# Fitting an antibody to an archaeal PUA-like domain

How does an antibody grip a surface where oily side chains, polar amides and charges of both signs lie close together? It has to cover the nonpolar parts without burying polar groups that lack a partner. That is the problem posed by this target, an archaeal rRNA small subunit methyltransferase F RNA-binding PUA-like domain-containing protein.

Target sequence: MLASLNLEKKTQILDYCKERFDISKKIFDDYNWYLGSKNRIFIGPDKIERINPESIGICVFRLNKTPKPTTNFLQLFGNQIYKNVIELNKKQTTDYCNGLNLEPETDVKPGFVIVKYKKITLGCGHWNGNLLKNQIPKSRFCKINYL

Starting antibody Fv: VH: DVQLQESGPSLVKPSQTLSLTCSVTGDSITGYQDSWIRKFPGNRLEYMGYVMLEGLTVYNPSLKSRISITRDTSKNQYYLDLNSVTTEDTATYYCANLQLFYWGQGTLVTVSA VL: DIVLTQSPATLSVTPGNSVSLSCRASQSVETKVHWYQQKSHESPRLLIKAASIRESGIPSRFSGSGSGTDFTLSINSVETEDFGMYFCQQGYTSNKTFGGGTKLEIK

Co-folded model of the target and the binder:
Amino acid sequence: MLASLNLEKKTQILDYCKERFDISKKIFDDYNWYLGSKNRIFIGPDKIERINPESIGICVFRLNKTPKPTTNFLQLFGNQIYKNVIELNKKQTTDYCNGLNLEPETDVKPGFVIVKYKKITLGCGHWNGNLLKNQIPKSRFCKINYL
Amino acid sequence: DVQLQESGPSLVKPSQTLSLTCSVTGDSITGYQDSWIRKFPGNRLEYMGYVMLEGLTVYNPSLKSRISITRDTSKNQYYLDLNSVTTEDTATYYCANLQLFYWGQGTLVTVSA
Amino acid sequence: DIVLTQSPATLSVTPGNSVSLSCRASQSVETKVHWYQQKSHESPRLLIKAASIRESGIPSRFSGSGSGTDFTLSINSVETEDFGMYFCQQGYTSNKTFGGGTKLEIK
């Protein structure tokens, strides 16, 4: 059973989304936020009277001391975002989608980033200034079928 | 590339349910906001809502009591059901993804007795 | 709901001249406005995303500007292929909305 997320944690996440990625806080007005196990943060529809564990809830963050966006979150909300994005070429995309870390040339600020190829959000990454650490879960590794 | 194609009846009687299918080809559906949009006579566009891969939906408040958008990932399809239609629901219906800016060709649905 | 008001409703222009189309939002949508062209019997075609970013393959005579509540699509030296309907759309909220459209027609 998911518990409602308190206002302080919700505010922290919404501020992070706006500050890090320029994602409008208003995009989330139609969602309810929930705290799950292991510091996982979920969203569901605005008028949910109950959460169905089989067909509901999208894990969007892990929240320890700072918010960590999931690949789910970035794939759902990051496609029209251009702030703190690392664009990959075809070779890099193949490697990244196979779980490898990369060393791209970029001046993006260190932290979590949206990793893209063309229009497609591949997932989450962590940029430390030298190394792009792959944050895509092994279960979510993608294929590039149209390349 | 992703290609979207609407299918379903072109004529529906008042009070019935309008049911449409969007077939997705090219790439598989992957976490996108799969939406329906309609264009009324007179060129007004109305966003109807979307469904996400996990079944999470967001609907236009004006349609919320009558609309259902669902998906079947195994068939690479998603669906529109609009209940209790009237002649005011006559429109060209598009499946679309406004995050990636893909649009189907559109299908005209006429609601008349 | 965020209302987008497009003006003028109809714009008559001689090919070769330049035009500007207006989209005004009822509240700030930051830069989250997209512009589409729709010709008869076709699906909308994206021209401009995020207020000012031209989509790949769109001629350079199309440009967009604005932020907050006021947005402009500019077409420099209109060509005969440009006639049709133009719509703005806000992506600021999950319940997307479209403007009422501007019909661009030959004078």

All structures and binding effects here are computed predictions, not experimental measurements. Binder residues are marked HC (heavy chain) or LC (light chain), and unmarked residues belong to the target. Numbering runs sequentially along each chain and follows no antibody scheme. Each variant is compared with the parent sequence, meaning the best design up to that point.

1. Following HC Glu54Gly, how does the binder compare with the parent sequence? Prediction: it binds better. In CDR-H2, the glutamate rests against the target's Ile58, while glycine makes no lasting contact. Holding a carboxylate beside a hydrocarbon can strip away its water without supplying a partner, so this contact may cost more than it contributes. The mutation is carried forward.

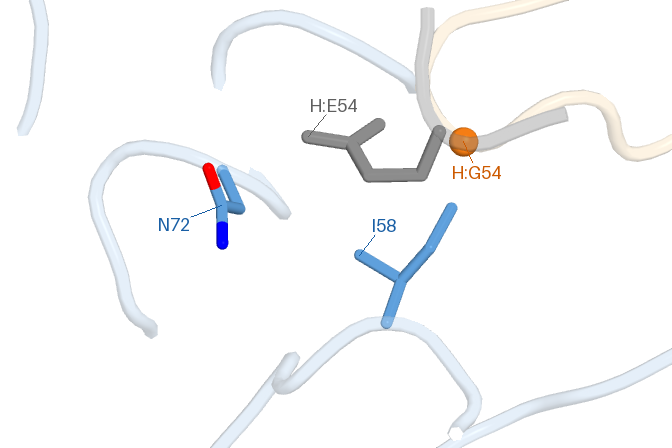
HC Glu54Gly near Ile58 and Asn72, with the old side chain in gray, the new one in orange and target residues in blue. Only one of the repeated predictions is pictured each time, with dashes for its possible hydrogen bonds; the text counts only contacts that most of the models share.

2. Which way does affinity move with HC Leu56Glu? Prediction: sharply downward. This CDR-H2 leucine lies against Tyr31, Gly44, Pro45 and Ile58, a largely nonpolar patch. With glutamate, the complex can no longer be modelled reliably. The likely cause is that a charge replaces a well-matched hydrophobic group, and leucine stays.

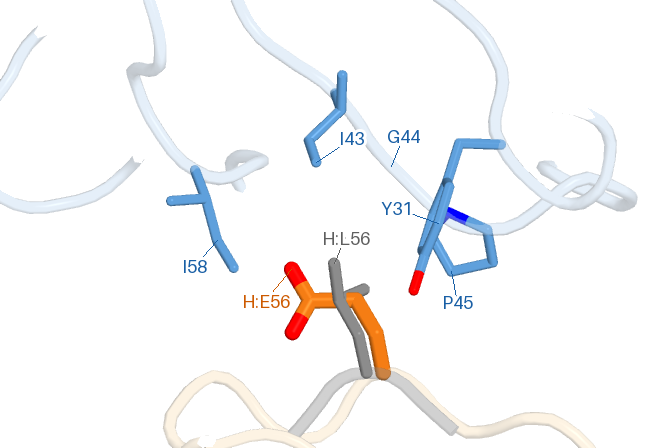
HC Leu56Glu overlaid on the parent's pose, with Tyr31, Ile43, Gly44, Pro45 and Ile58.

3. How does LC Glu30Arg affect the binder? Prediction: it falls far behind the parent sequence. The CDR-L1 glutamate forms a salt bridge with Lys18, although it also sits near the negative Asp22. The arginine variant has no dependable binding orientation. Arginine might in principle pair with Asp22, but turning the attraction to Lys18 into repulsion appears to matter more. Glutamate is retained.

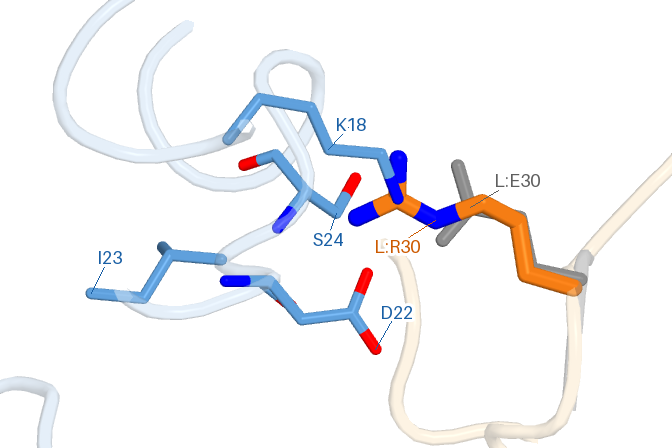
LC Glu30Arg overlaid on the parent's pose, with Lys18, Asp22, Ile23 and Ser24.

4. With HC Leu100Pro, how does binding compare with that of the parent sequence? Prediction: it is better. Leucine in CDR-H3 leans on Asn79, whereas proline has no persistent contact. Gln80 loses its hydrogen bonds to LC His34 and the HC Leu98 backbone, along with its packing against HC Phe101, while LC Ser94 gains contact with Ile27. These contacts do not explain the gain, though proline may restrict the loop to a useful shape. The mutation joins the parent sequence.

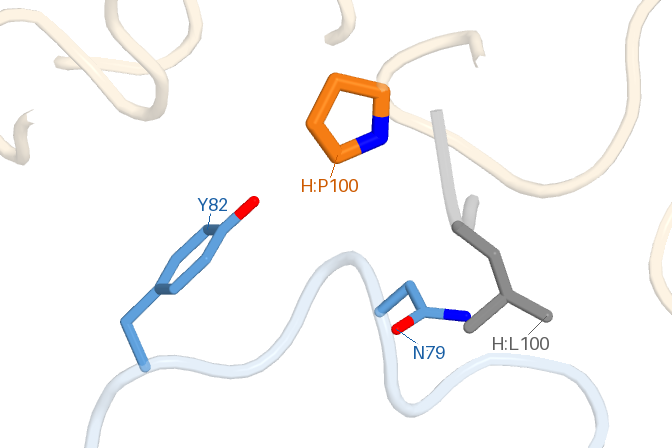
HC Leu100Pro near Asn79 and Tyr82, with the earlier binder overlaid on the new pose.

5. In which direction does LC Lys96Tyr move affinity? Prediction: it stays about where it is. The CDR-L3 lysine has no regular partner on the target, and tyrosine reaches Ile27. HC Val58 also meets Tyr31, and HC Gln99 meets Gly78 and Asn79, but LC Ser94 lets go of Ile27. Extra contacts need not add up to a better design, and lysine stays.

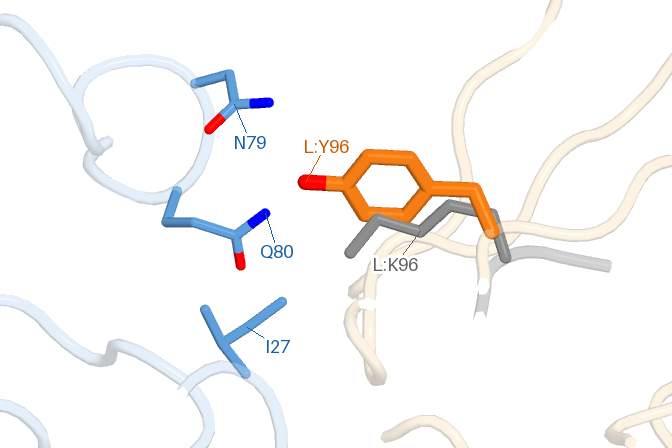
LC Lys96Tyr with the target's Ile27, Asn79 and Gln80.

6. What effect does HC Tyr32Phe have on the binder? Prediction: it probably matches the parent sequence. This CDR-H1 tyrosine only grazes Gln75 and Thr121. Phenylalanine, which lacks the hydroxyl, holds no stable contact, while HC Leu53 settles against Ile58. The hydroxyl seems to contribute little, and the mutation is not kept.

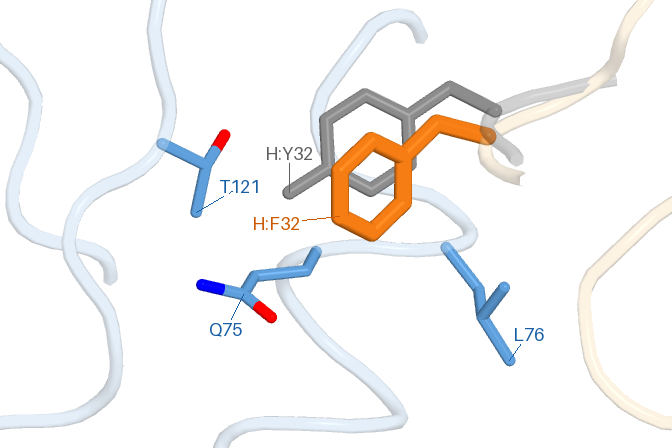
HC Tyr32Phe with the target's Gln75, Leu76 and Thr121.

7. After HC Leu98His, how does the binder measure up to the parent sequence? Prediction: it binds far worse. The CDR-H3 leucine brushes Asn79, but in the variant the antibody shifts on the target and histidine brushes Asp30 instead. So light a contact hardly accounts for the loss. Leucine may support the loop's shape in a way that a polar ring cannot, and it remains in place.

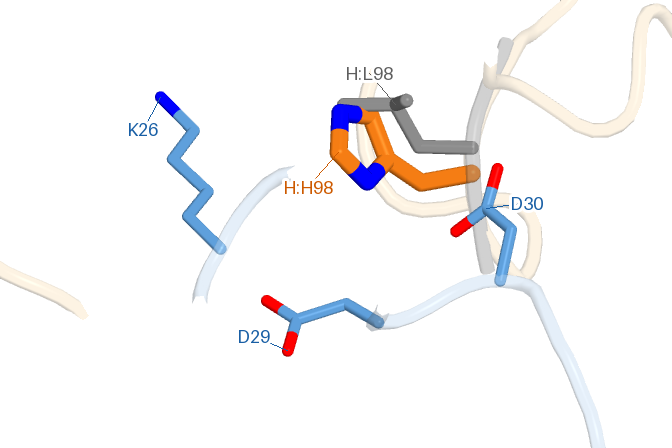
HC Leu98His near Lys26, Asp29 and Asp30, with the earlier binder overlaid on the new pose.

8. Where does affinity go with LC Gly91Asp? Prediction: it stays roughly level. Glycine in CDR-L3 lies just within reach of Ile27 and Gln80. Aspartate presses against Gln80, while LC Ser94 loses contact with Ile27. Any benefit from the added packing may be offset by that loss or by partly burying a charge. The parent sequence keeps glycine.

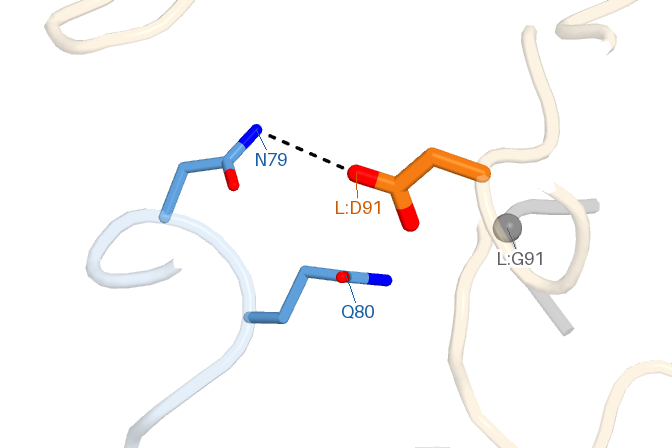
LC Gly91Asp with the target's Asn79 and Gln80.

9. How does the binder fare with HC Pro100Lys? Prediction: it does much worse than the parent sequence. The CDR-H3 proline has no firm contact to lose, yet the lysine variant cannot be placed on the target with confidence. Lysine would loosen the backbone and bring a positive charge near Lys119, and either could be responsible. Proline stays.

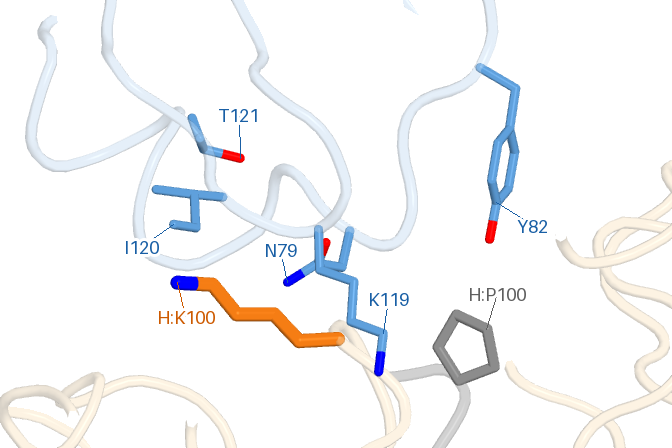
HC Pro100Lys overlaid on the parent's pose, with Asn79, Tyr82, Lys119, Ile120 and Thr121.

10. Following LC Gly91Phe, how does binding compare with that of the parent sequence? Prediction: it is better. Where glycine scarcely reaches Ile27 and Gln80, phenylalanine packs against Gln80 and Tyr82, and its backbone hydrogen-bonds to Gln80. LC His34 also meets Tyr82, HC Val58 meets Tyr31, and LC Ser94 trades packing against Ile27 for a hydrogen bond to that residue's backbone. Aspartate touches Gln80 without any gain, so the benefit plausibly comes from a large, uncharged ring that extends to Tyr82. This mutation is carried forward.

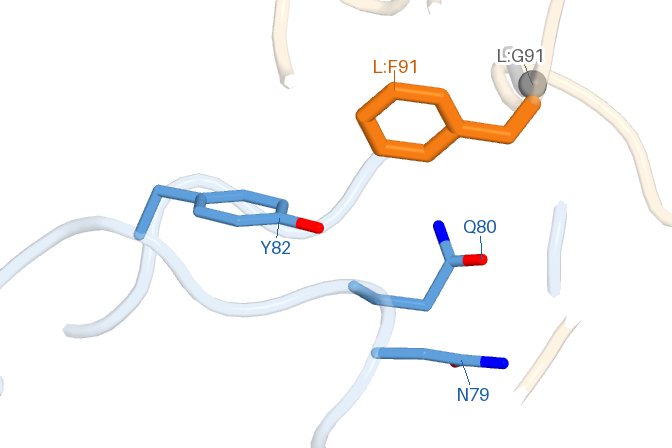
LC Gly91Phe with the target's Asn79, Gln80 and Tyr82.

11. Which way does affinity move when LC Glu30Arg is made in this updated parent sequence? Prediction: steeply downward. Glutamate still bridges to Lys18 near Asp22, and arginine again leaves no trustworthy model of the complex. The improvements in CDR-H3 and CDR-L3 apparently cannot make up for reversing this charge, so glutamate stays.

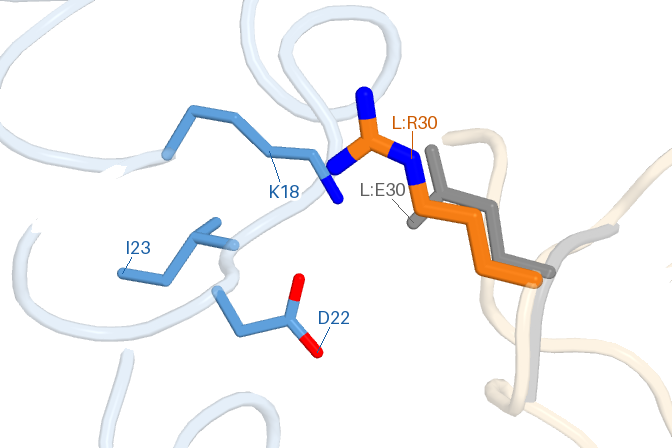
LC Glu30Arg overlaid on the parent's pose, with Lys18, Asp22 and Ile23.

12. What does LC Phe91Ser do to the binder? Prediction: it falls well short of the parent sequence. Serine only skims Ile27 and Gln80, giving up the packing against Gln80 and Tyr82 and the backbone hydrogen bond. HC Leu98 gains contact with Asn79, but LC His34 leaves Tyr82, and HC Gln33 and LC Ser94 lose their hydrogen bonds to the backbones of Leu76 and Ile27, respectively. The ring seems to steady contacts across both chains, and it is retained.

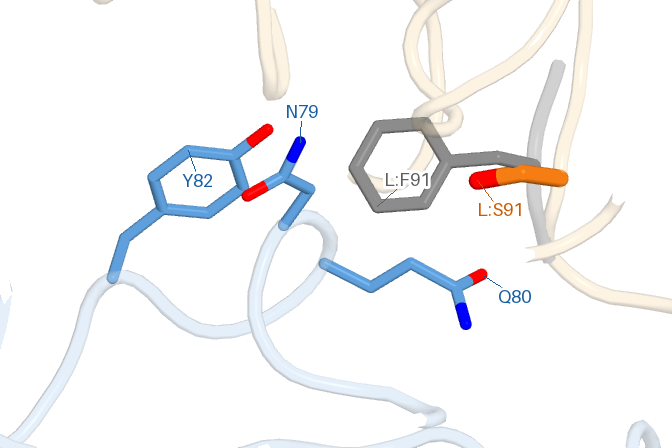
LC Phe91Ser with the target's Asn79, Gln80 and Tyr82.

13. With LC Tyr92Phe, how does the binder compare with the parent sequence? Prediction: it binds comparably. Both CDR-L3 residues lie against Ser24 and Lys26 and hydrogen-bond to Ser24 through their own backbone. None of this appears to need the tyrosine hydroxyl. The parent sequence is unchanged.

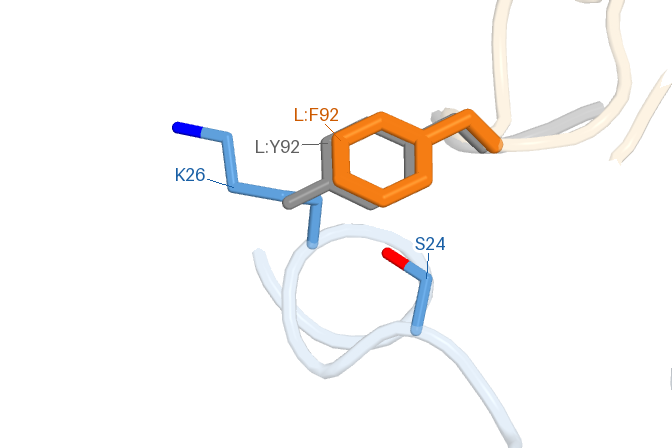
LC Tyr92Phe with the target's Ser24 and Lys26.

14. In which direction does LC Tyr92Trp take affinity? Prediction: it hardly moves. Tryptophan keeps the same packing against Ser24 and Lys26 and the same backbone hydrogen bond. Elsewhere, HC Gln99 touches Gly78 and hydrogen-bonds to Thr121, and HC Pro100 meets Lys119, without evident benefit. The site seems to accept any of these aromatic rings, and tyrosine stays.

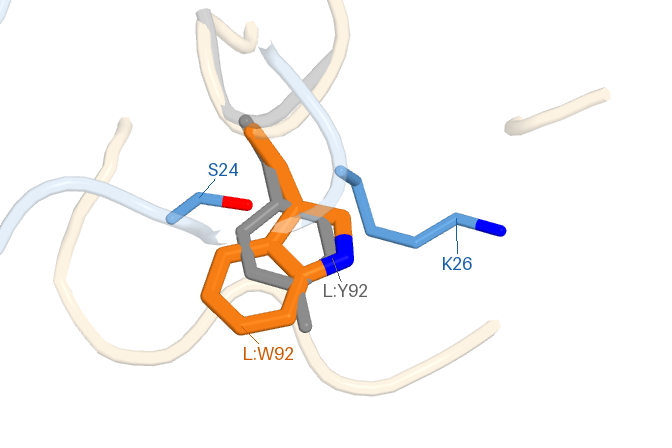
LC Tyr92Trp with the target's Ser24 and Lys26.

15. How does HC Gln99Asn affect the binder? Prediction: it probably equals the parent sequence. Glutamine in CDR-H3 rests against Asn79, while the shorter asparagine hydrogen-bonds to it through the binder's backbone. The exchange looks about even, and the mutation is not adopted.

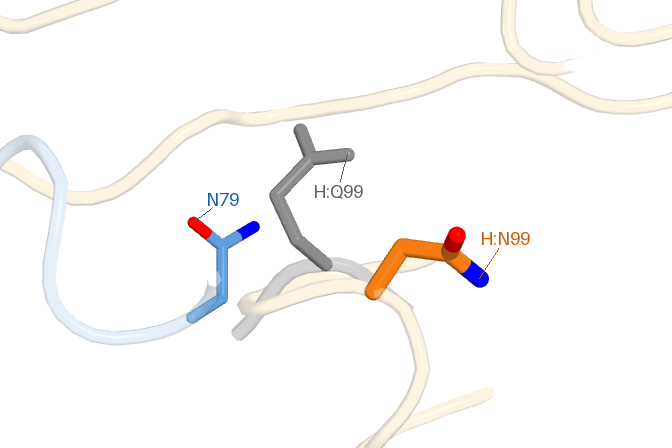
HC Gln99Asn with the target's Asn79.

The best design overall combines HC Glu54Gly, HC Leu100Pro and LC Gly91Phe. It is predicted to bind far better than the starting antibody, and its interface is modelled with confidence.

Final sequence: VH: DVQLQESGPSLVKPSQTLSLTCSVTGDSITGYQDSWIRKFPGNRLEYMGYVMLGGLTVYNPSLKSRISITRDTSKNQYYLDLNSVTTEDTATYYCANLQPFYWGQGTLVTVSA VL: DIVLTQSPATLSVTPGNSVSLSCRASQSVETKVHWYQQKSHESPRLLIKAASIRESGIPSRFSGSGSGTDFTLSINSVETEDFGMYFCQQFYTSNKTFGGGTKLEIK

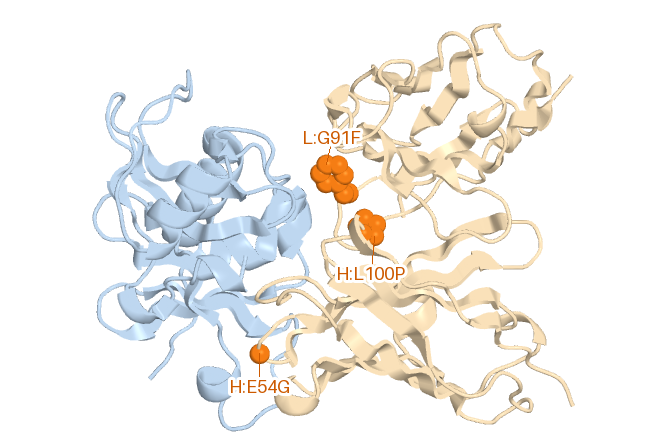
The whole final complex, with the target in pale blue, the binder in pale orange and side chains that differ from the start as orange spheres.

What does this target want from a binder? The predictions favor three anchors: a hydrophobic side chain at HC 56 for the patch around Pro45 and Ile58, an acid at LC 30 for Lys18, and an aromatic ring at LC 91 against Gln80 and Tyr82. At LC 92, tyrosine, phenylalanine and tryptophan serve about equally. HC Gln33, HC Tyr50, HC Met52 and LC Lys32 also make contacts in the final model, though no variant tests them.

The predictions also favor glycine at HC 54, leucine at HC 98 and proline at HC 100, even though these make little direct contact. They argue against glutamate beside Ile58, a positive charge at LC 30 or HC 100, histidine at HC 98, and shrinking the ring at LC 91 to a small residue.